# Mutating a nanobody against a ribosome silencing factor

The surface this nanobody covered on the ribosome silencing factor of Marasmitruncus massiliensis combined exposed strands with neighboring helices and loops. Aromatic and aliphatic side chains made up much of it, with polar and charged groups scattered among them. Nothing was measured in a lab: the structures were predicted, and each mutation's effect was judged from the computed interface.

Target sequence: MNALTAIEKVHAVASMLNNKKAKDITAIEIKDLTTLGDYFIIASGSSSTQVKALCDAVEDGMTSLGFEPLRVEGYQSGMWVVLDYTEIIVHLFYEQTREFYSLERLWADAPKVALKLED

Starting nanobody: QVQLQESGGGLVQPGGSLRLSCAASGRIFSSDYSSWFRQAPGKEREFVAVASFSENKIFYADSVQGRFTVSRDDAKNTVYLQMNSLKPEDTAVYYCAIHRVLGGVILRYYWGQGTQVTVSS

A model of the two together, with the target as the first chain:
């Protein structure tokens, strides 16, 4: 359970989100900007129900790869959910409030990770 | 630690008004978001409003926009939800919440116990 690098985990999570029809999947590298982790993965759901389903999909997929989150926060809200896998942090937003929280603006200087996702 | 207590719920006729209060004990940070949710019987908990008072911005769910208003009394460490033009579909248990944020990441949600609002003739 130790063969995946942080960037490989980013691509795996992005694929899990894409398979569940998440919107606006974005990954950014934060390693040199903060000690919170190495990468953010950010995506949206069209409803609180979909946000919770996206969270479940990431958690199930990561468990099957042998990874458990340090914490999952905000699940019941369905508005901003965080899955903390230490070196990667997954942010799931209700799409209508994503801009309100301004997460991407706060980290606008962070390099983006190129994601190759199937349509 | 933060503990939240809602109050001000009750029975009201359609078209009426109520003001809910959310009293907080413990330290509230300027970076925290204050929010309201509601849950009707047999339905999932739904978003009502979220506010950042330090950034002076509030976002409302479409179903309540123009009818509900969020405000704060810093001296009392209390957030309010003013509900006007109430409809039967507003019947629910209303919850306040605090979203504690550090470095752009939610560290913790704090939830109140809820207060019942019933809109019925």
């Amino acid at each position: 359970m130790n063969a995946l690098t942080a960037i490989e985990k980013v691509h795996a999570v992005a694929s899990m989100l894409n398979n569940k029809k998440a919107k606006d999947i974005t990954a950014i590298e934060i390693k040199d900007l903060t000690t919170l982790g190495d990468y953010f993965i950010i995506a949206s759901g069209s409803s609180s129900t979909q946000v919770k389903a996206l969270c479940d999909a990431v958690e199930d997929g990561m468990t099957s790869l042998g990874f458990e989150p340090l914490r999952v926060e905000g699940y019941q809200s369905g508005m901003w959910v965080v899955l903390d896998y230490t070196e990667i942090i997954v942010h799931l937003f209700y799409e209508q409030t994503r801009e309100f929280y301004s997460l991407e603006r706060l980290w606008a200087d962070a390099p983006k990770v190129a994601l190759k996702l199937e349509d | 630690q933060v503990q939240l207590q809602e109050s001000g719920g009750g029975l009201v006729q359609p078209g009426g008004s109520l003001r809910l209060s959310c009293a907080a004990s413990g330290r509230i940070f300027s970076s925290d978001y204050s929010s309201w949710f509601r849950q009707a019987p047999g339905k999932e908990r739904e978003f009502v409003a979220v506010a950042s008072f330090s950034e002076n911005k509030i976002f409302y769910a479409d179903s309540v926009q123009g009818r509900f208003t969020v405000s704060r009394d810093d001296a009392k460490n209390t957030v309010y939800l003013q509900m006007n033009s109430l409809k039967p579909e507003d019947t629910a248990v209303y919850y306040c919440a605090i979203h504690r944020v550090l470095g752009g990441v939610i560290l913790r949600y704090y939830w109140g116990q809820g207060t019942q609002v019933t809109v019925s003739s």

Residues are numbered sequentially along each chain, without an antibody numbering scheme.

In the starting model, the binder's Y33, V50 and F59 gathered around the target's helical F100, while framework residues F37, F47 and W111 covered the target's S77 and M79. The binder's CDR3 loop lay across strand residues including the target's E73, W80 and V82. Each candidate was compared with the parent sequence, meaning the best design up to that point.

## G104→N + R108→P

These two CDR3 mutations were computed to be strongly unfavorable. The binder's G104 had sat loosely beside the target's W80, H91, L103, L106 and W107, and R108 had only grazed the target's E73. The candidate could not be placed reliably. Replacing glycine and introducing proline both restrict a backbone, so either might have distorted the loop.

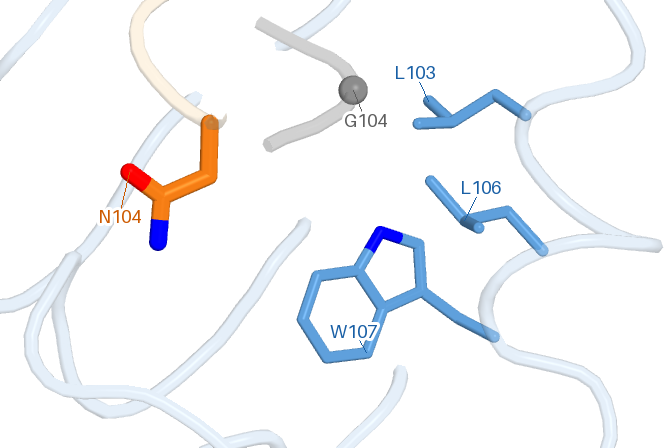
G104→N laid onto the parent's pose near the target's L103, L106 and W107, with the old residue in gray, the new one in orange and the target's residues in blue. Each close-up shows one of several predicted models, with close polar atoms joined by dashes; the text counts only contacts that most of the models share.

## L102→W

This CDR3 mutation made essentially no difference in silico. Leucine and tryptophan both merely brushed the target's L36, so the larger ring apparently found nothing to bury itself against. The parent sequence stayed.

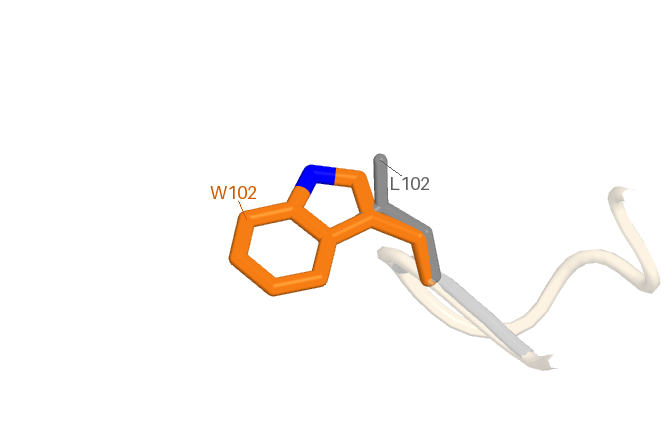
L102→W, with no target residue close enough to be drawn.

## G104→W + Y109→H

This CDR3 pair was expected to reduce affinity. The binder's Y109 had rested against the target's E73, G74 and S77, with hydrogen bonds to E73, S77 and the backbone of W80. The candidate's pose was too uncertain to read. Histidine may have been too short for that network, or tryptophan too bulky for a glycine's place.

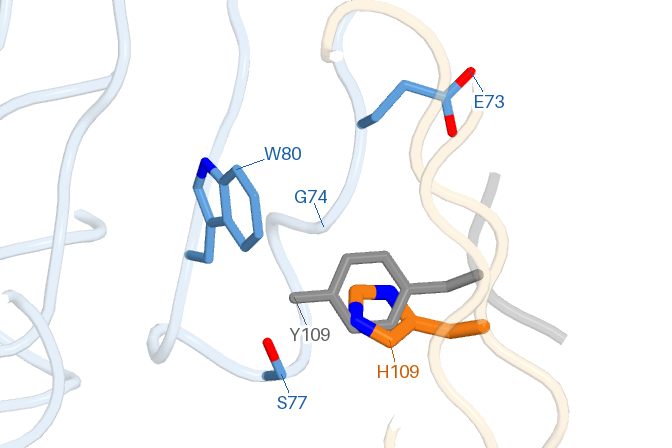
Y109→H beside the target's E73, G74, S77 and W80.

## K57→R + H99→V

This candidate outperformed the parent sequence in silico and replaced it. In CDR2, arginine kept the lysine's contact with the target's F100 and the hydrogen bond to its backbone. However, it lost a bond to the target's S102 and came near the target's like-charged R105. In CDR3, valine gave up the histidine's bond to the target's Y101.

The gains appeared elsewhere: the binder's V105 reached the target's I89, and the binder's I106 reached V82. CDR3 may have settled better against the strands, though neither mutation can be credited alone.

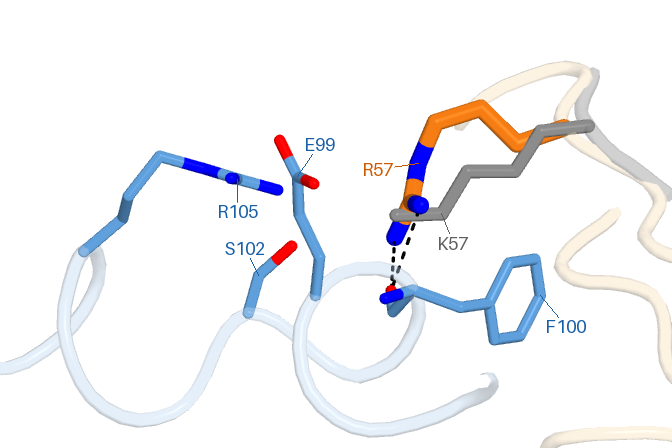
K57→R near the target's E99, F100, S102 and R105.

## S52→A + I58→P

With these CDR2 mutations, predicted affinity fell sharply. Both original residues had lain at the fringe of the target's F100, and the candidate had no dependable pose. Proline removes a backbone hydrogen bond donor and may have disturbed the segment carrying the binder's R57 and F59. Losing the serine hydroxyl could also have mattered.

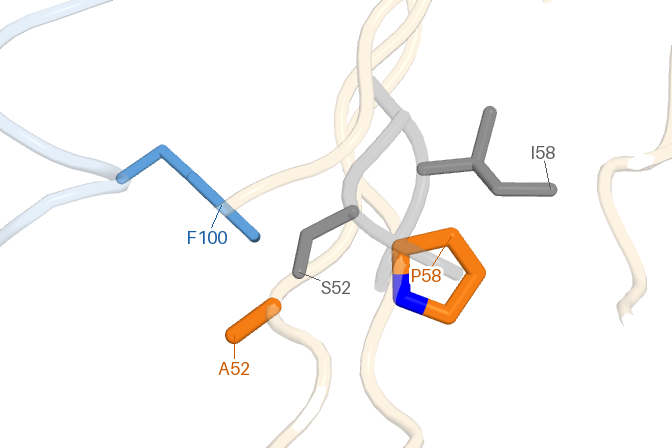
S52→A + I58→P beside the target's F100.

## R57→K + L107→K

The two lysines underperformed badly in silico. The binder's R57 had engaged the target's F100, while L107 in CDR3 had only skimmed the target's R71 and E73. No trustworthy complex emerged. Lysine at 57 had been compatible with the starting interface, which casts suspicion on the new charge at 107, although that mutation was not tested alone.

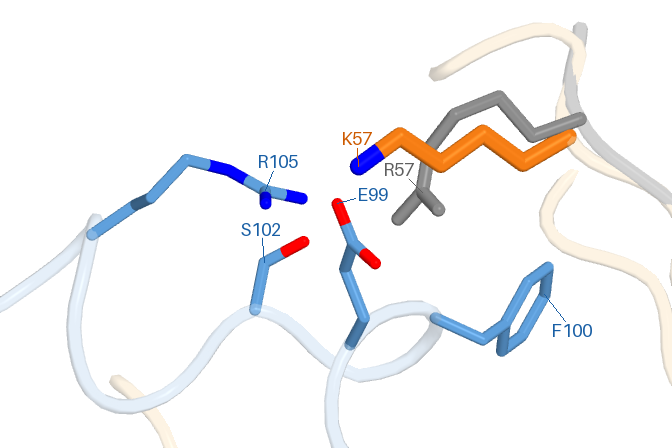
R57→K laid onto the parent's pose near the target's E99, F100, S102 and R105.

## Y33→D + L107→T

This combination was computed to be unfavorable. The binder's Y33, in CDR1, had leaned against the target's F100 and Y101, whereas aspartate offered only a hydrogen bond to Y101. Threonine at 107 stayed as peripheral as leucine.

The binder's V50 also lost the target's Y101, and its G103 lost a backbone bond to the target's W107. New contacts with the target's Y94 and Q96 evidently did not compensate. A small charged group was plausibly a poor cover for an aromatic patch.

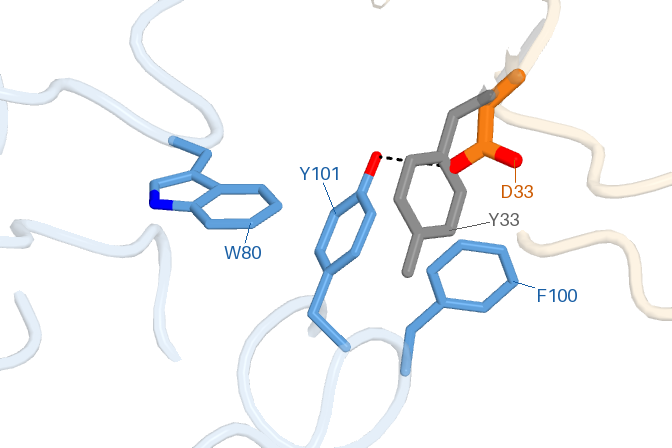
Y33→D near the target's W80, F100 and Y101.

## Y33→M + R57→S

Together, these mutations were expected to reduce affinity greatly. Both original side chains had touched the target's F100, and without them the model could not settle on a pose. Methionine is hydrophobic but lacks a flat ring, and serine has little of arginine's reach, so the patch may have lost support from both.

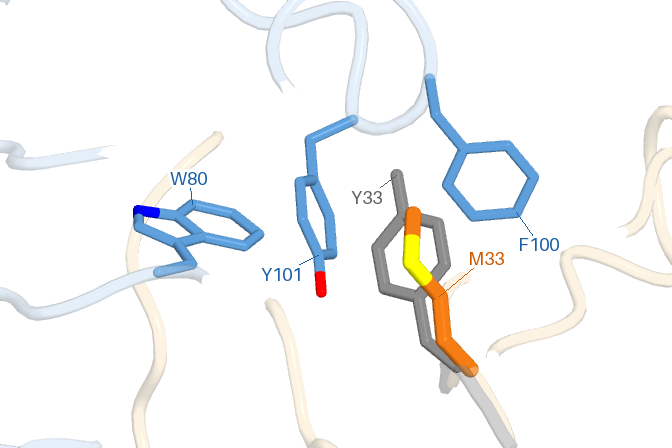
Y33→M near the target's W80, F100 and Y101.

## Y109→R

On its own, this CDR3 mutation was computed to be highly unfavorable. Tyrosine's network with the target's E73, G74, S77 and W80 gave way to an uncertain placement. A nearby glutamate might seem to invite arginine, but the site apparently depended more on a rigid ring with a well-placed polar tip.

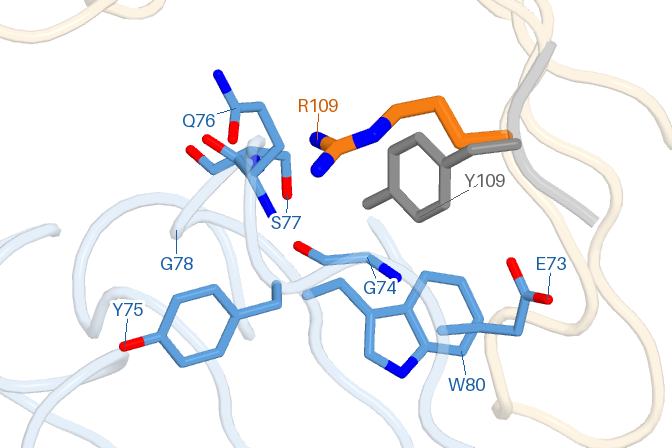
Y109→R laid onto the parent's pose near the target's E73, G74, S77 and W80.

## I106→Y + R108→V

This CDR3 pair fell far below the parent sequence in silico. The binder's I106 had contacted the target's E73, W80 and V82 and made a backbone hydrogen bond to R71. Tyrosine lay against the target's L36 instead, while valine at 108 lost arginine's faint contact with E73.

The pose shifted, and although the binder's L107 reached the target's W80, its Y109 lost hold of E73 and its G103 of W107. That disruption probably contributed, but either mutation could have caused it.

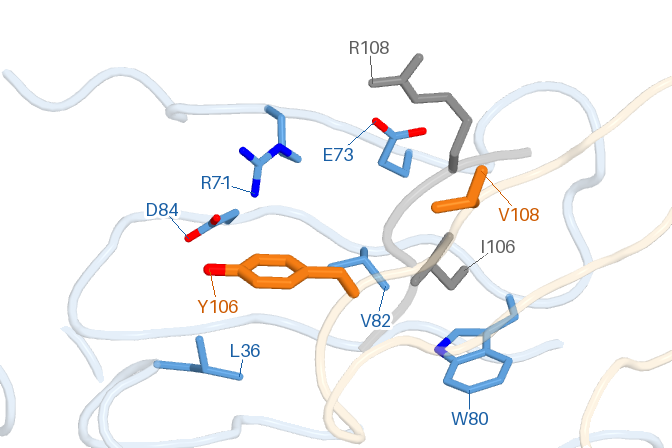
I106→Y + R108→V among the target's L36, R71, E73, W80, V82 and D84.

## G103→P

Proline at this CDR3 position was expected to reduce affinity. The glycine's backbone had hydrogen bonded to the target's W107, whereas proline just grazed the target's L36. The binder's V105 and L107 gained contact with the target's W80, but V105 left I89 and the binder's I106 lost its bond to R71. The rigid ring seems to have pushed the loop into a less suitable shape.

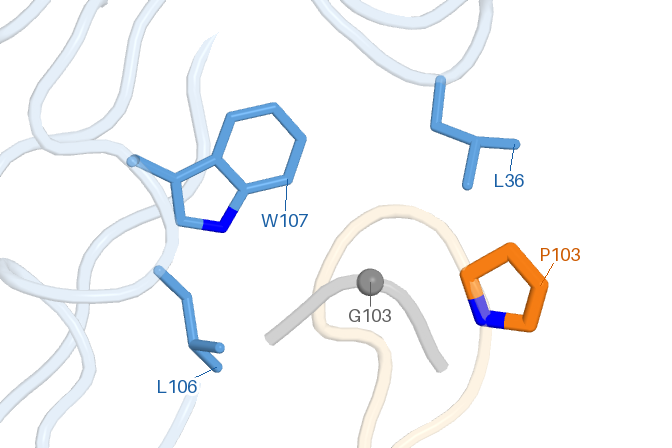
G103→P near the target's L36, L106 and W107.

## Y109→L

Leucine here underperformed by a wide margin in silico. It made only glancing contact with the target's E73, G74 and S77, and the tyrosine's hydrogen bonds disappeared, as did the bond from the binder's G103 to the target's W107. Hydrophobicity alone appeared insufficient for this polar site.

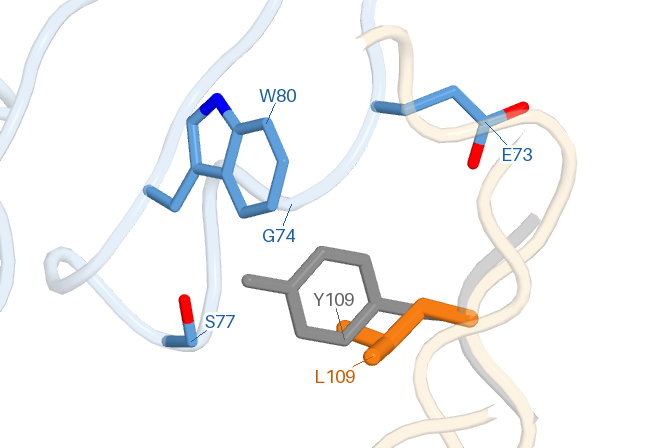
Y109→L beside the target's E73, G74, S77 and W80.

## V50→M + Y109→H

The computed effect of this pair was unfavorable. Methionine in CDR2 kept valine's contacts with the target's F100 and Y101 and added M79. Histidine at 109 hydrogen bonded to the target's E73 and touched G74, but lost the bonds to S77 and W80. That fit the idea that tyrosine's length matters, though methionine's contribution remained unresolved.

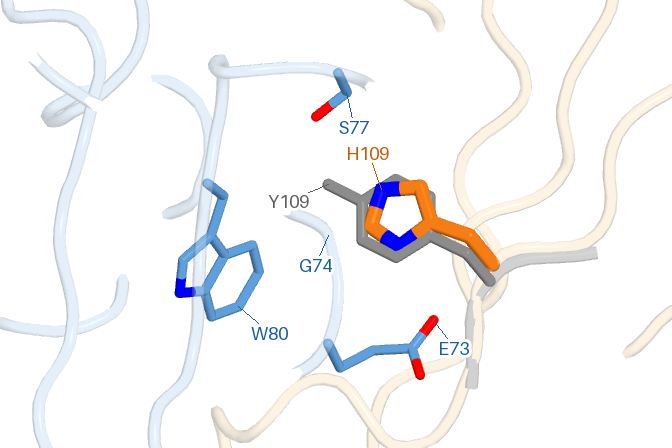
Y109→H beside the target's E73, G74, S77 and W80.

## I106→N

This CDR3 mutation was expected to enhance affinity, and it was carried forward. Asparagine surrendered isoleucine's contacts with the target's R71, E73, W80 and V82, and sat loosely near L36 and D84.

Its neighbors took up the work. The binder's L107 moved against the target's E73 and W80, and the binder's V105 met L36, although the bond from the binder's G103 to the target's W107 was lost. A small polar residue at 106 may have let the loop rearrange so that 107 faced the hydrophobic strand surface.

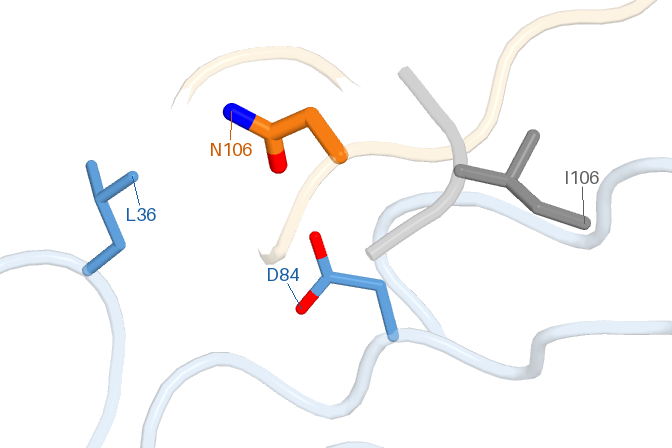
I106→N near the target's L36 and D84, with the old binder laid onto the new pose.

## L107→V

Valine was computed to be favorable at this CDR3 position, and the candidate became the parent sequence. Leucine had by then been touching the target's E73, W80 and V82. Valine kept the hydrophobic W80 and V82 and let go of the charged E73, while the binder's V99 also reached W80. The shorter side chain probably allowed a closer fit around the tryptophan.

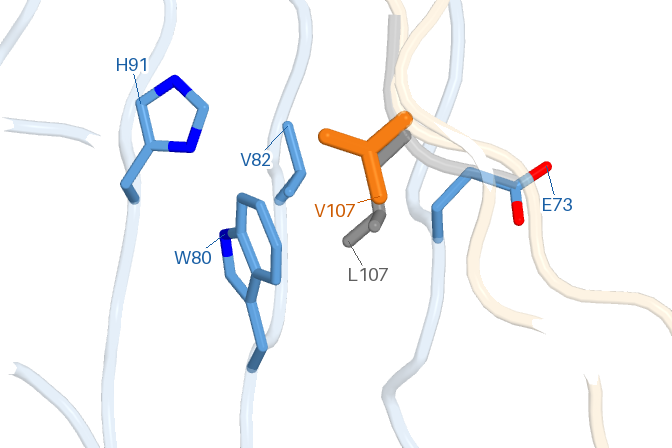
L107→V near the target's E73, W80, V82 and H91.

## F29→S + L102→I

These mutations, in CDR1 and CDR3, outperformed the parent sequence in silico and were kept. Neither position touched the target consistently before or after, so their own contacts do not explain the result. Elsewhere, the binder's V105 gained a backbone hydrogen bond to the target's H91 and the binder's N106 bonded to D84, while its R108 stopped resting against the target's R71. An indirect change in loop shape is one possibility.

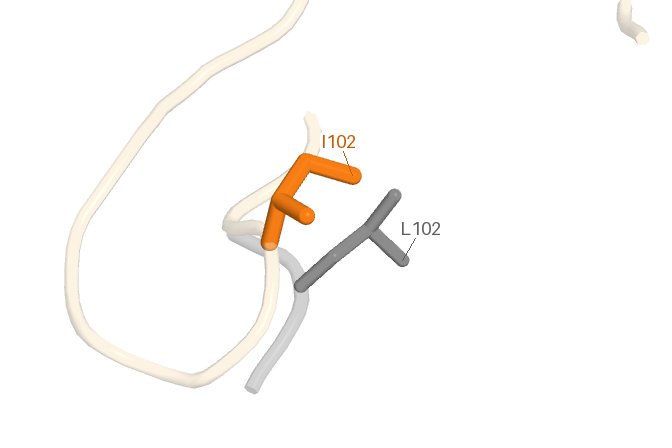
L102→I, with no target residue close enough to be drawn.

## The resulting design

The best design carried F29→S + K57→R + H99→V + L102→I + I106→N + L107→V. It far outperformed the starting nanobody in silico and had a confidently predicted interface, though whether it really binds is unknown.

Final nanobody: QVQLQESGGGLVQPGGSLRLSCAASGRISSSDYSSWFRQAPGKEREFVAVASFSENRIFYADSVQGRFTVSRDDAKNTVYLQMNSLKPEDTAVYYCAIVRVIGGVNVRYYWGQGTQVTVSS

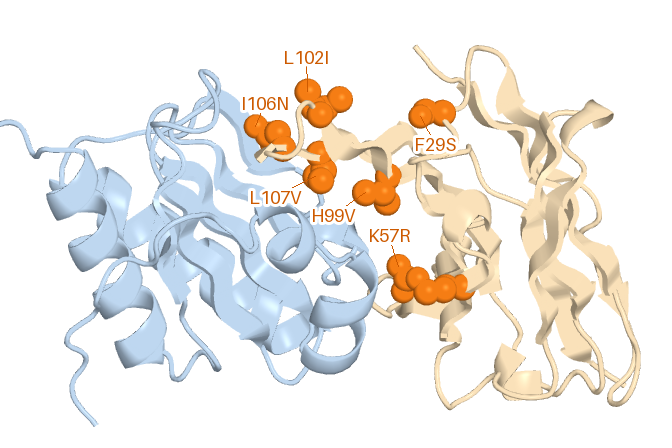
The whole final complex, with the target in pale blue, the binder in pale orange and the side chains that differ from the start as orange spheres.

## What this target wants from a binder

The predictions favor tyrosine at binder position 109, where a ring and hydroxyl suit the target's E73, G74, S77 and W80 backbone. Arginine and leucine there were computed to be very costly, and both candidates with histidine lost ground.

Around the target's F100 and Y101, the models favor an aromatic residue at binder position 33, supported by hydrophobic V50 and F59 and a long side chain at 57 that reaches the F100 backbone. The binder's F37, F47 and W111 covered the target's S77 and M79, and its E44 paired with the target's K52, but these were never varied.

Along the strands, the predictions favor compact hydrophobic CDR3 residues: the binder's V101 and V107 against the target's W80, and its V105 against L36, F40 and W107. Between the valines at 105 and 107, they favor a small polar residue that can bond to the target's D84.

The predictions argue against replacing the binder's glycines at 103 and 104, introducing proline into the contacting loops, or putting bulk at 106 or charge at 33 or 107. Apart from G103→P, those warnings come from paired mutations and are less certain.